Scientist: How does a binder grip a surface where methionine and aromatic side chains lie among positively charged arginines and lysines? The target is the bacterial small ribosomal subunit protein bS16, and its partner is an 81-residue minibinder.

Target sequence: MATVIRLTRMGRKKKPFYRIVVTDSRKRRDGGWIESIGFYNPLANPVVVKFDAERLSYWKGVGAKMSERVEKLTK

Starting binder: QRPKTVVEEFEEFKAENEPGYPGPPEMFYKDFALWYLFNILPSILSPEAYAEAEEIFSQNFKTEEEVKAALREVDELIRSQ

Predicted complex (target, then binder):
Amino acid sequence: MATVIRLTRMGRKKKPFYRIVVTDSRKRRDGGWIESIGFYNPLANPVVVKFDAERLSYWKGVGAKMSERVEKLTK
Amino acid sequence: QRPKTVVEEFEEFKAENEPGYPGPPEMFYKDFALWYLFNILPSILSPEAYAEAEEIFSQNFKTEEEVKAALREVDELIRSQ
Repeated sequence: MATVIRLTRMGRKKKPFYRIVVTDSRKRRDGGWIESIGFYNPLANPVVVKFDAERLSYWKGVGAKMSERVEKLTK
Repeated sequence: QRPKTVVEEFEEFKAENEPGYPGPPEMFYKDFALWYLFNILPSILSPEAYAEAEEIFSQNFKTEEEVKAALREVDELIRSQ
């Protein structure tokens, strides 16, 4: 299974913003993501984590692996 | 000396983040709006003005010109309070 759920970083120096994305590292020619399922802003107060739980469950159900950071954020 | 405008902040955000961005332009504009709403505007705007900015940024921007028009509206909102 080459599908992974990971964070992709954006923002400015010292002000990161992340998307939670599903990627296929084996088959995607464009280097992009298959689907964006949410976002994470670590500097917001309170910290903001928003994601589509149904899409996360779907991708987990088909065998997608989550990075450590995504596992921690979505518990 | 003077505060950056929202358009100027967008140009800087674009310079750092647009090269190699894998999503469509519309999603990139939403990423800026979310980033700005979460990291910049809470310390600047009253709750009522913040809600207005959220509404302005809720639009679907198809072109850079559309997003910049919205950014100018937010600039006016900042200046008016």

Colleague: It has to cover nonpolar groups while accommodating the charges beside them. All structures and binding effects here are predicted by a model, with none measured experimentally.

Scientist: What happens with the swap F28M in the binder's second helix?

Colleague: F28 rests against target M10. The swap is predicted to weaken binding, and no reliable bound arrangement emerges. The ring may supply a shape that flexible methionine cannot, so F28 stays.

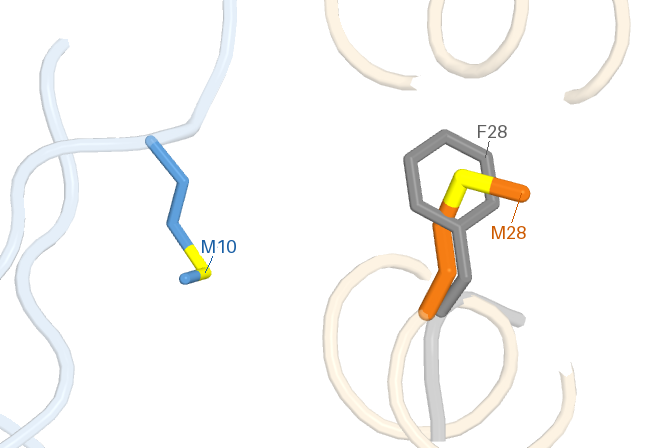
F28M beside target M10, with the old side chain gray, the new one orange and the target blue. The close-ups each come from a single predicted structure, whose polar contacts are dashed; only those that persist from model to model count as bonds in the text.

Scientist: What about P22G with F38Q?

Colleague: Binder loop residue P22 lies against target G32 and W33, while F38 in the second helix meets target F39 and V48. This variant is predicted to bind better and becomes the best design so far. G22 only grazes the target, but binder Q38 and N39 both hydrogen-bond to target N41, and N39 also bonds to the backbone of target P16. These polar links may outweigh the lost packing, though neither swap can be credited alone.

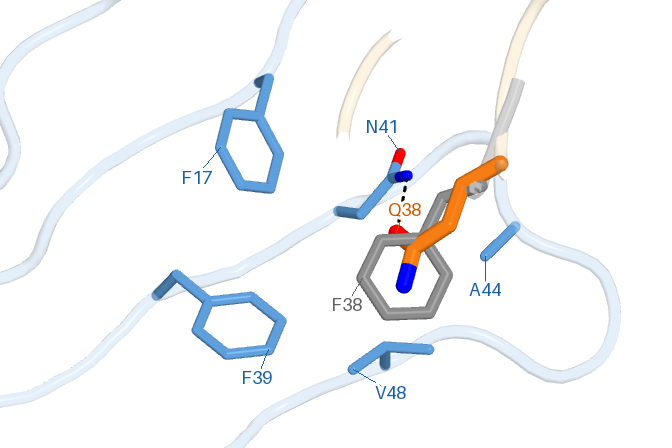
F38Q near target F39, N41 and V48.

Scientist: Building on that, E16F and G22Q?

Colleague: E16, in the first helix, lies along target R12 and forms a salt bridge with it; G22 skims target G31, G32 and W33. The pair is predicted to weaken binding greatly, leaving no convincing placement. Losing a charge partner for the arginine could contribute, as could crowding at the loop.

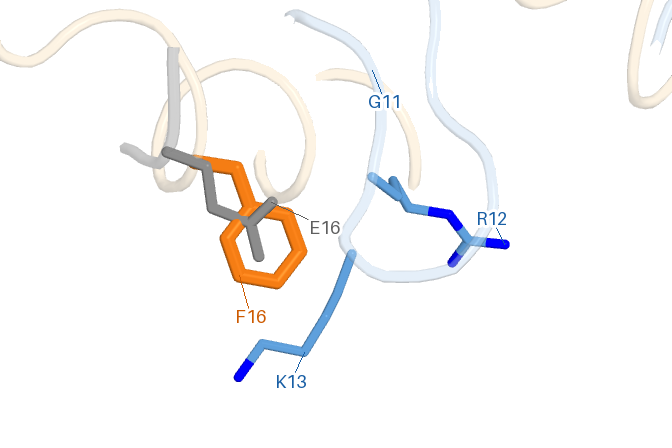
E16F beside target G11, R12 and K13.

Scientist: And G22W with F28K?

Colleague: G22 skims that same target loop, while F28 now has no consistent target contact. Predicted binding is far worse, with the binder's position uncertain. Tryptophan may be too bulky, or lysine may disturb the binder's own packing.

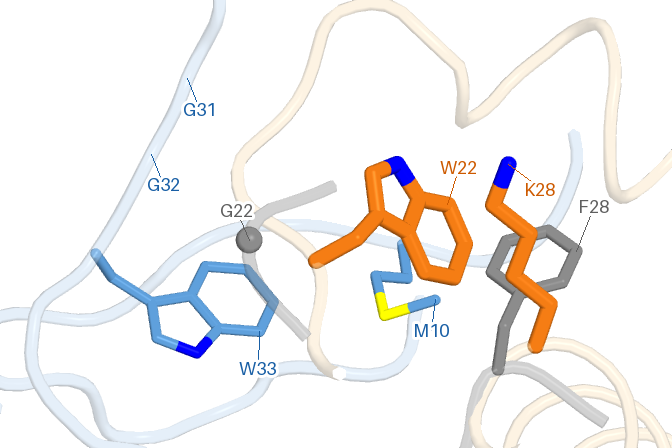
G22W and F28K laid onto the earlier design's pose, near target M10 and W33.

Scientist: How do K4I and Q38M fare?

Colleague: K4, in a binder loop, puts a positive charge near target R12, and Q38 bonds to target N41. Binding is predicted to stay about the same, so neither swap is kept. I4 brushes the arginine, and M38 nestles against target F39, N41 and V48. Nonpolar contact and less repulsion may offset the lost hydrogen bond.

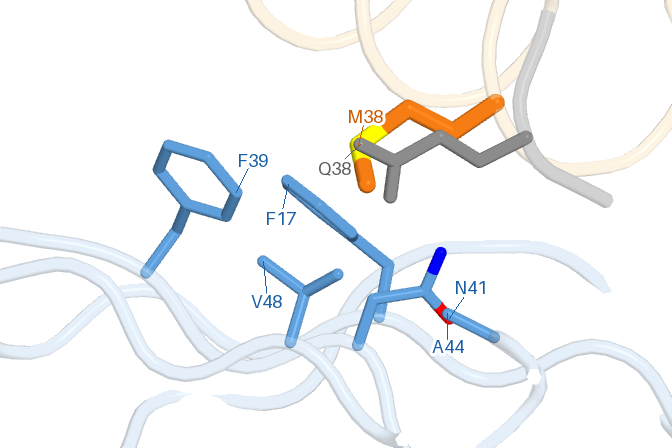
Q38M among target F39, N41 and V48.

Scientist: What does Y21S do?

Colleague: Binder loop residue Y21 leans on target M10 and W33. Serine is predicted to weaken binding sharply, and the model finds no dependable fit. A small hydroxyl side chain probably cannot cover the surface that the ring does.

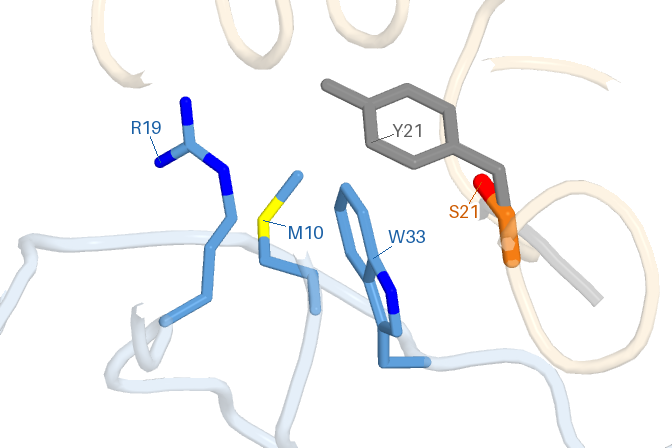
Y21S near target M10, R19 and W33.

Scientist: Suppose F28V comes with L34M?

Colleague: F28 has no regular target partner, while L34, also in the second helix, sits against target F17 and F39. The variant is predicted to bind much worse, without a trustworthy docked structure. Valine may support the helix poorly, or methionine may fit those rings less snugly.

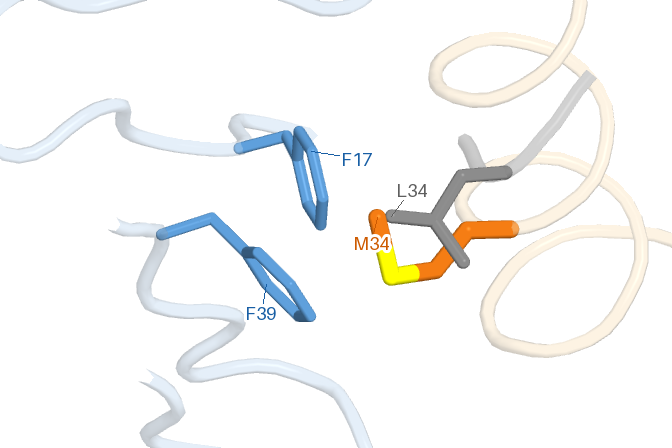
L34M beside target F17 and F39.

Scientist: And G22F together with D31N?

Colleague: G22 lightly touches target G31 through W33. D31, in the second helix, contacts target M10 and makes a salt bridge with target R19. These swaps are predicted to weaken binding severely, and no clear binding mode remains. Neutral asparagine cannot keep the charge pairing, but the bulky ring in the loop could also be responsible.

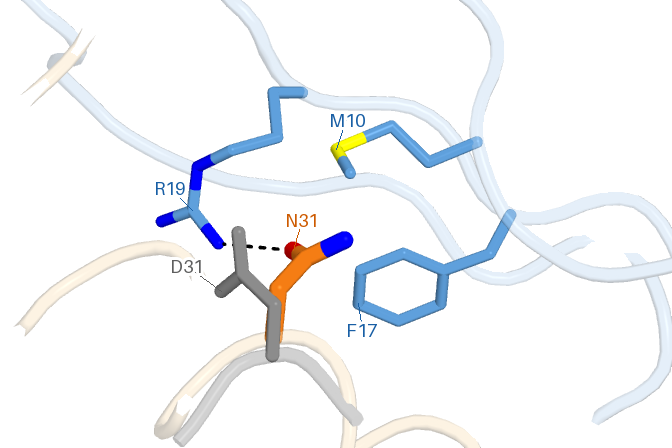
D31N near target M10, F17 and R19.

Scientist: What about M27W alone?

Colleague: M27, in the second helix, lies against target R19. The variant is predicted to bind worse. W27 touches target R19 and S36, while binder N39 loses its bond to the backbone of target P16. The larger ring may nudge the helix out of position.

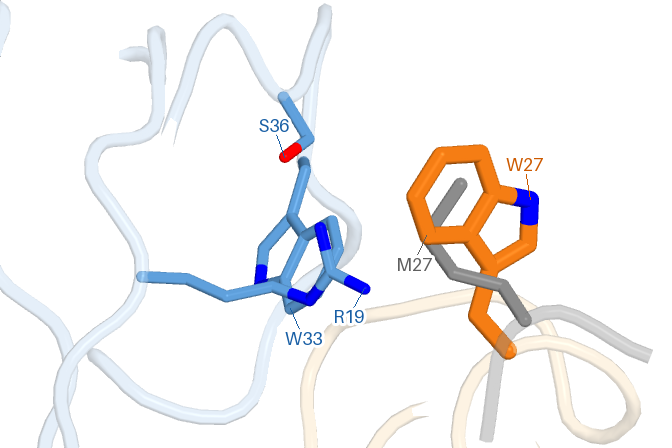
M27W beside target R19, W33 and S36.

Scientist: How does G20S compare?

Colleague: Binder loop residue G20 just reaches target D30 and G31. Serine is predicted to strengthen binding, so it joins P22G and F38Q in the best design so far. S20 makes only glancing contact with target R29 and D30, which does not explain the gain.

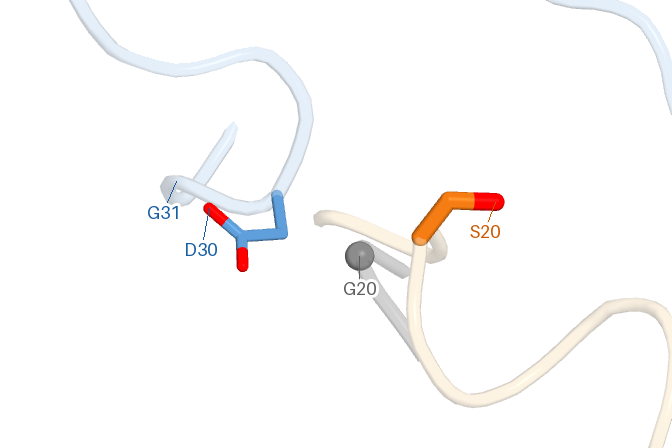
G20S near target D30 and G31.

Scientist: From there, Y21I and I40E?

Colleague: Y21 covers target M10 and W33, and I40, in the second helix, rests on target K15. The pair is predicted to bind far worse, with no well-defined complex. Isoleucine may be a poor substitute for a flat ring, and any attraction between glutamate and the lysine seems insufficient to compensate.

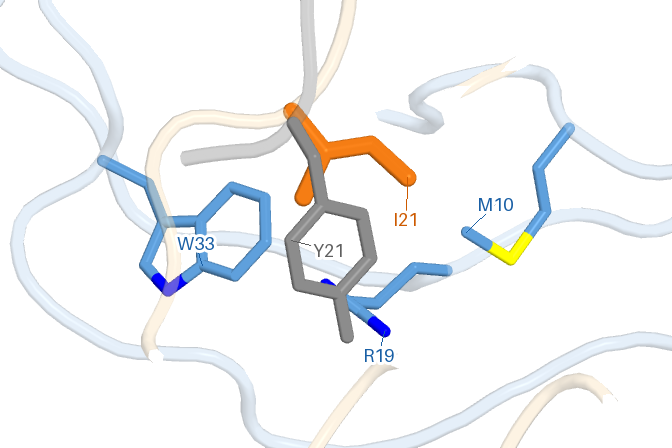
Y21I near target M10, R19 and W33.

Scientist: What happens with A49N?

Colleague: A49, in the binder's third helix, makes no lasting target contact. Predicted binding is essentially unchanged, and alanine stays. Asparagine finds no partner either, presumably because it lies away from the interface.

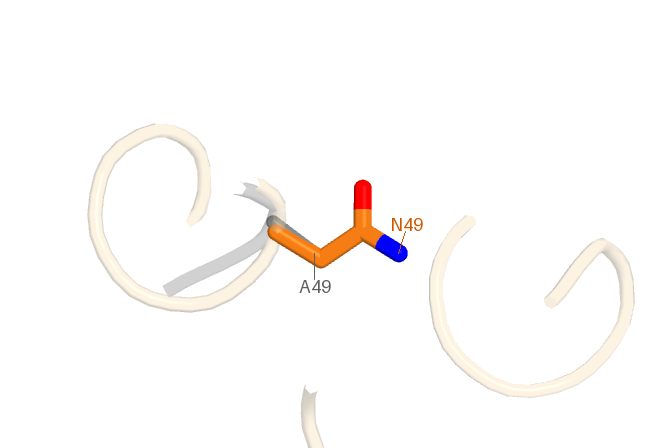
A49N, with no target residue close enough to draw.

Scientist: And Y21V with L34Q?

Colleague: Y21 meets target M10 and W33, while L34 meets target F17 and F39. Together the swaps are predicted to weaken binding greatly, and the binder cannot be placed with confidence. Shrinking one side chain and making the other polar may compromise both nonpolar patches.

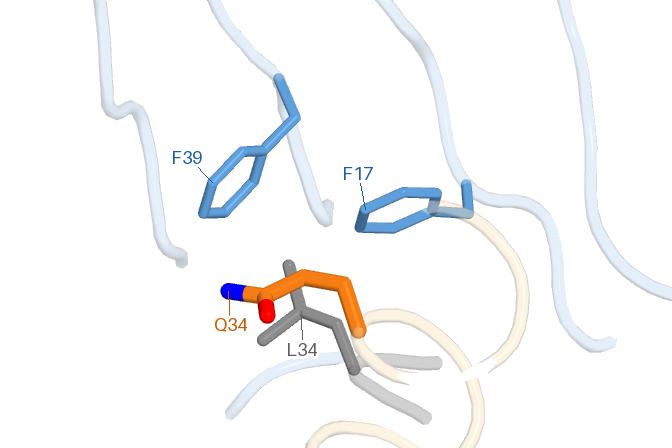
L34Q beside target F17 and F39.

Scientist: What about N17F with Y21A?

Colleague: N17, in the first helix, touches target M10 and hydrogen-bonds to the backbone of target G11; Y21 spans target M10 and W33. This variant is predicted to bind much worse. The new phenylalanine contacts target M10 and G11 without that bond, and A21 merely brushes target D30 through G32. Binder Q38 gains contact with target F17 and F39, but binder F13 leaves target M10, and binder M27 leaves target R19 and S36. The interface appears to shift when both the ring and the bond go.

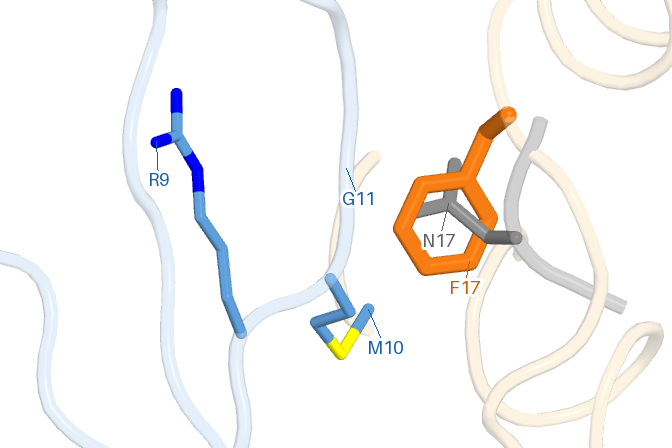
N17F near target R9, M10 and G11.

Scientist: How does W35L turn out?

Colleague: W35, in the second helix, contacts target G11, R12, K15 and F17, and bonds to the K15 backbone. Leucine is predicted to weaken binding. It reaches only target F17, and binder I40 loses target K15. Binder E16 gains a bond to the target K13 backbone and binder N17 settles against target G11, but these apparently cannot replace tryptophan's broad ring and hydrogen-bond donor.

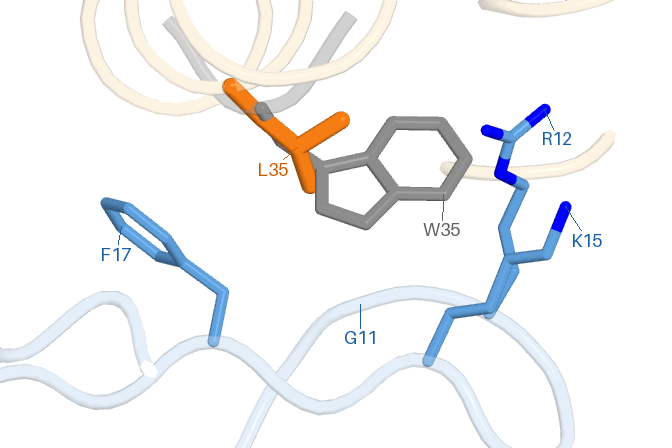
W35L among target G11, R12, K15 and F17.

Scientist: And K4L with N39T?

Colleague: K4 sits near the like charge of target R12, and N39, in the second helix, bonds to target N41. The pair is predicted to strengthen binding and becomes the best design so far. L4 only grazes the arginine, while T39 keeps the hydrogen bond and adds packing against target K15 and L43. Reduced repulsion, threonine's methyl group or both may help.

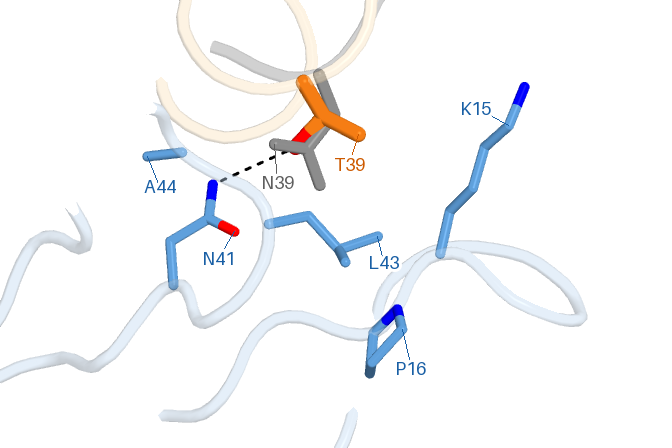
N39T near target K15, N41 and L43.

Scientist: Which design comes out best overall?

Colleague: The one carrying K4L, G20S, P22G, F38Q and N39T. It is predicted to bind far better than the start, with a confidently modelled interface that includes a backbone-to-backbone hydrogen bond between binder G22 and target W33.

Final binder: QRPLTVVEEFEEFKAENEPSYGGPPEMFYKDFALWYLQTILPSILSPEAYAEAEEIFSQNFKTEEEVKAALREVDELIRSQ

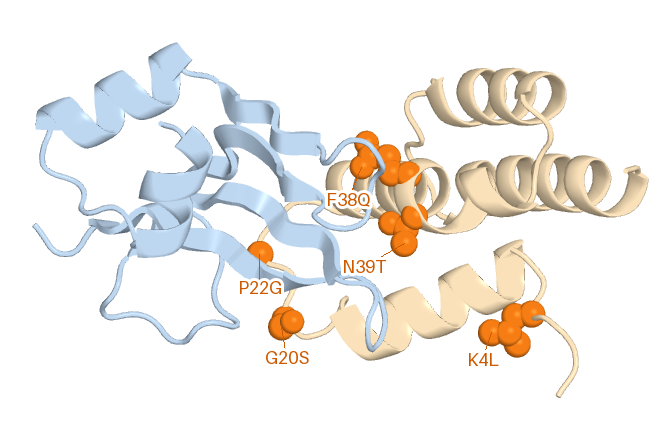
The final complex, with the target pale blue, the binder pale orange and side chains that differ from the start as orange spheres.

Scientist: So what does this target want from a binder?

Colleague: The predictions favor aromatic anchors, with binder Y21 over target M10 and W33, and binder W35 reaching target F17 and the K15 backbone. Single swaps support both, along with phenylalanine at binder position 28, methionine over tryptophan at 27 and serine at 20.

Around them, the favored design sets binder E9, E12 and E16 against target R12, and binder D31 against target R19. Binder F13, L34 and I40 provide nonpolar packing, binder N17 bonds to the target backbone, and binder Q38 and T39 bond to target N41. Those roles are less certain, resting on modelled contacts or paired swaps.

The predictions argue against shrinking the aromatic anchors. More tentatively, they disfavor removing the binder's acidic partners for the arginines, putting a large side chain at position 22, or leaving a positive charge near target R12.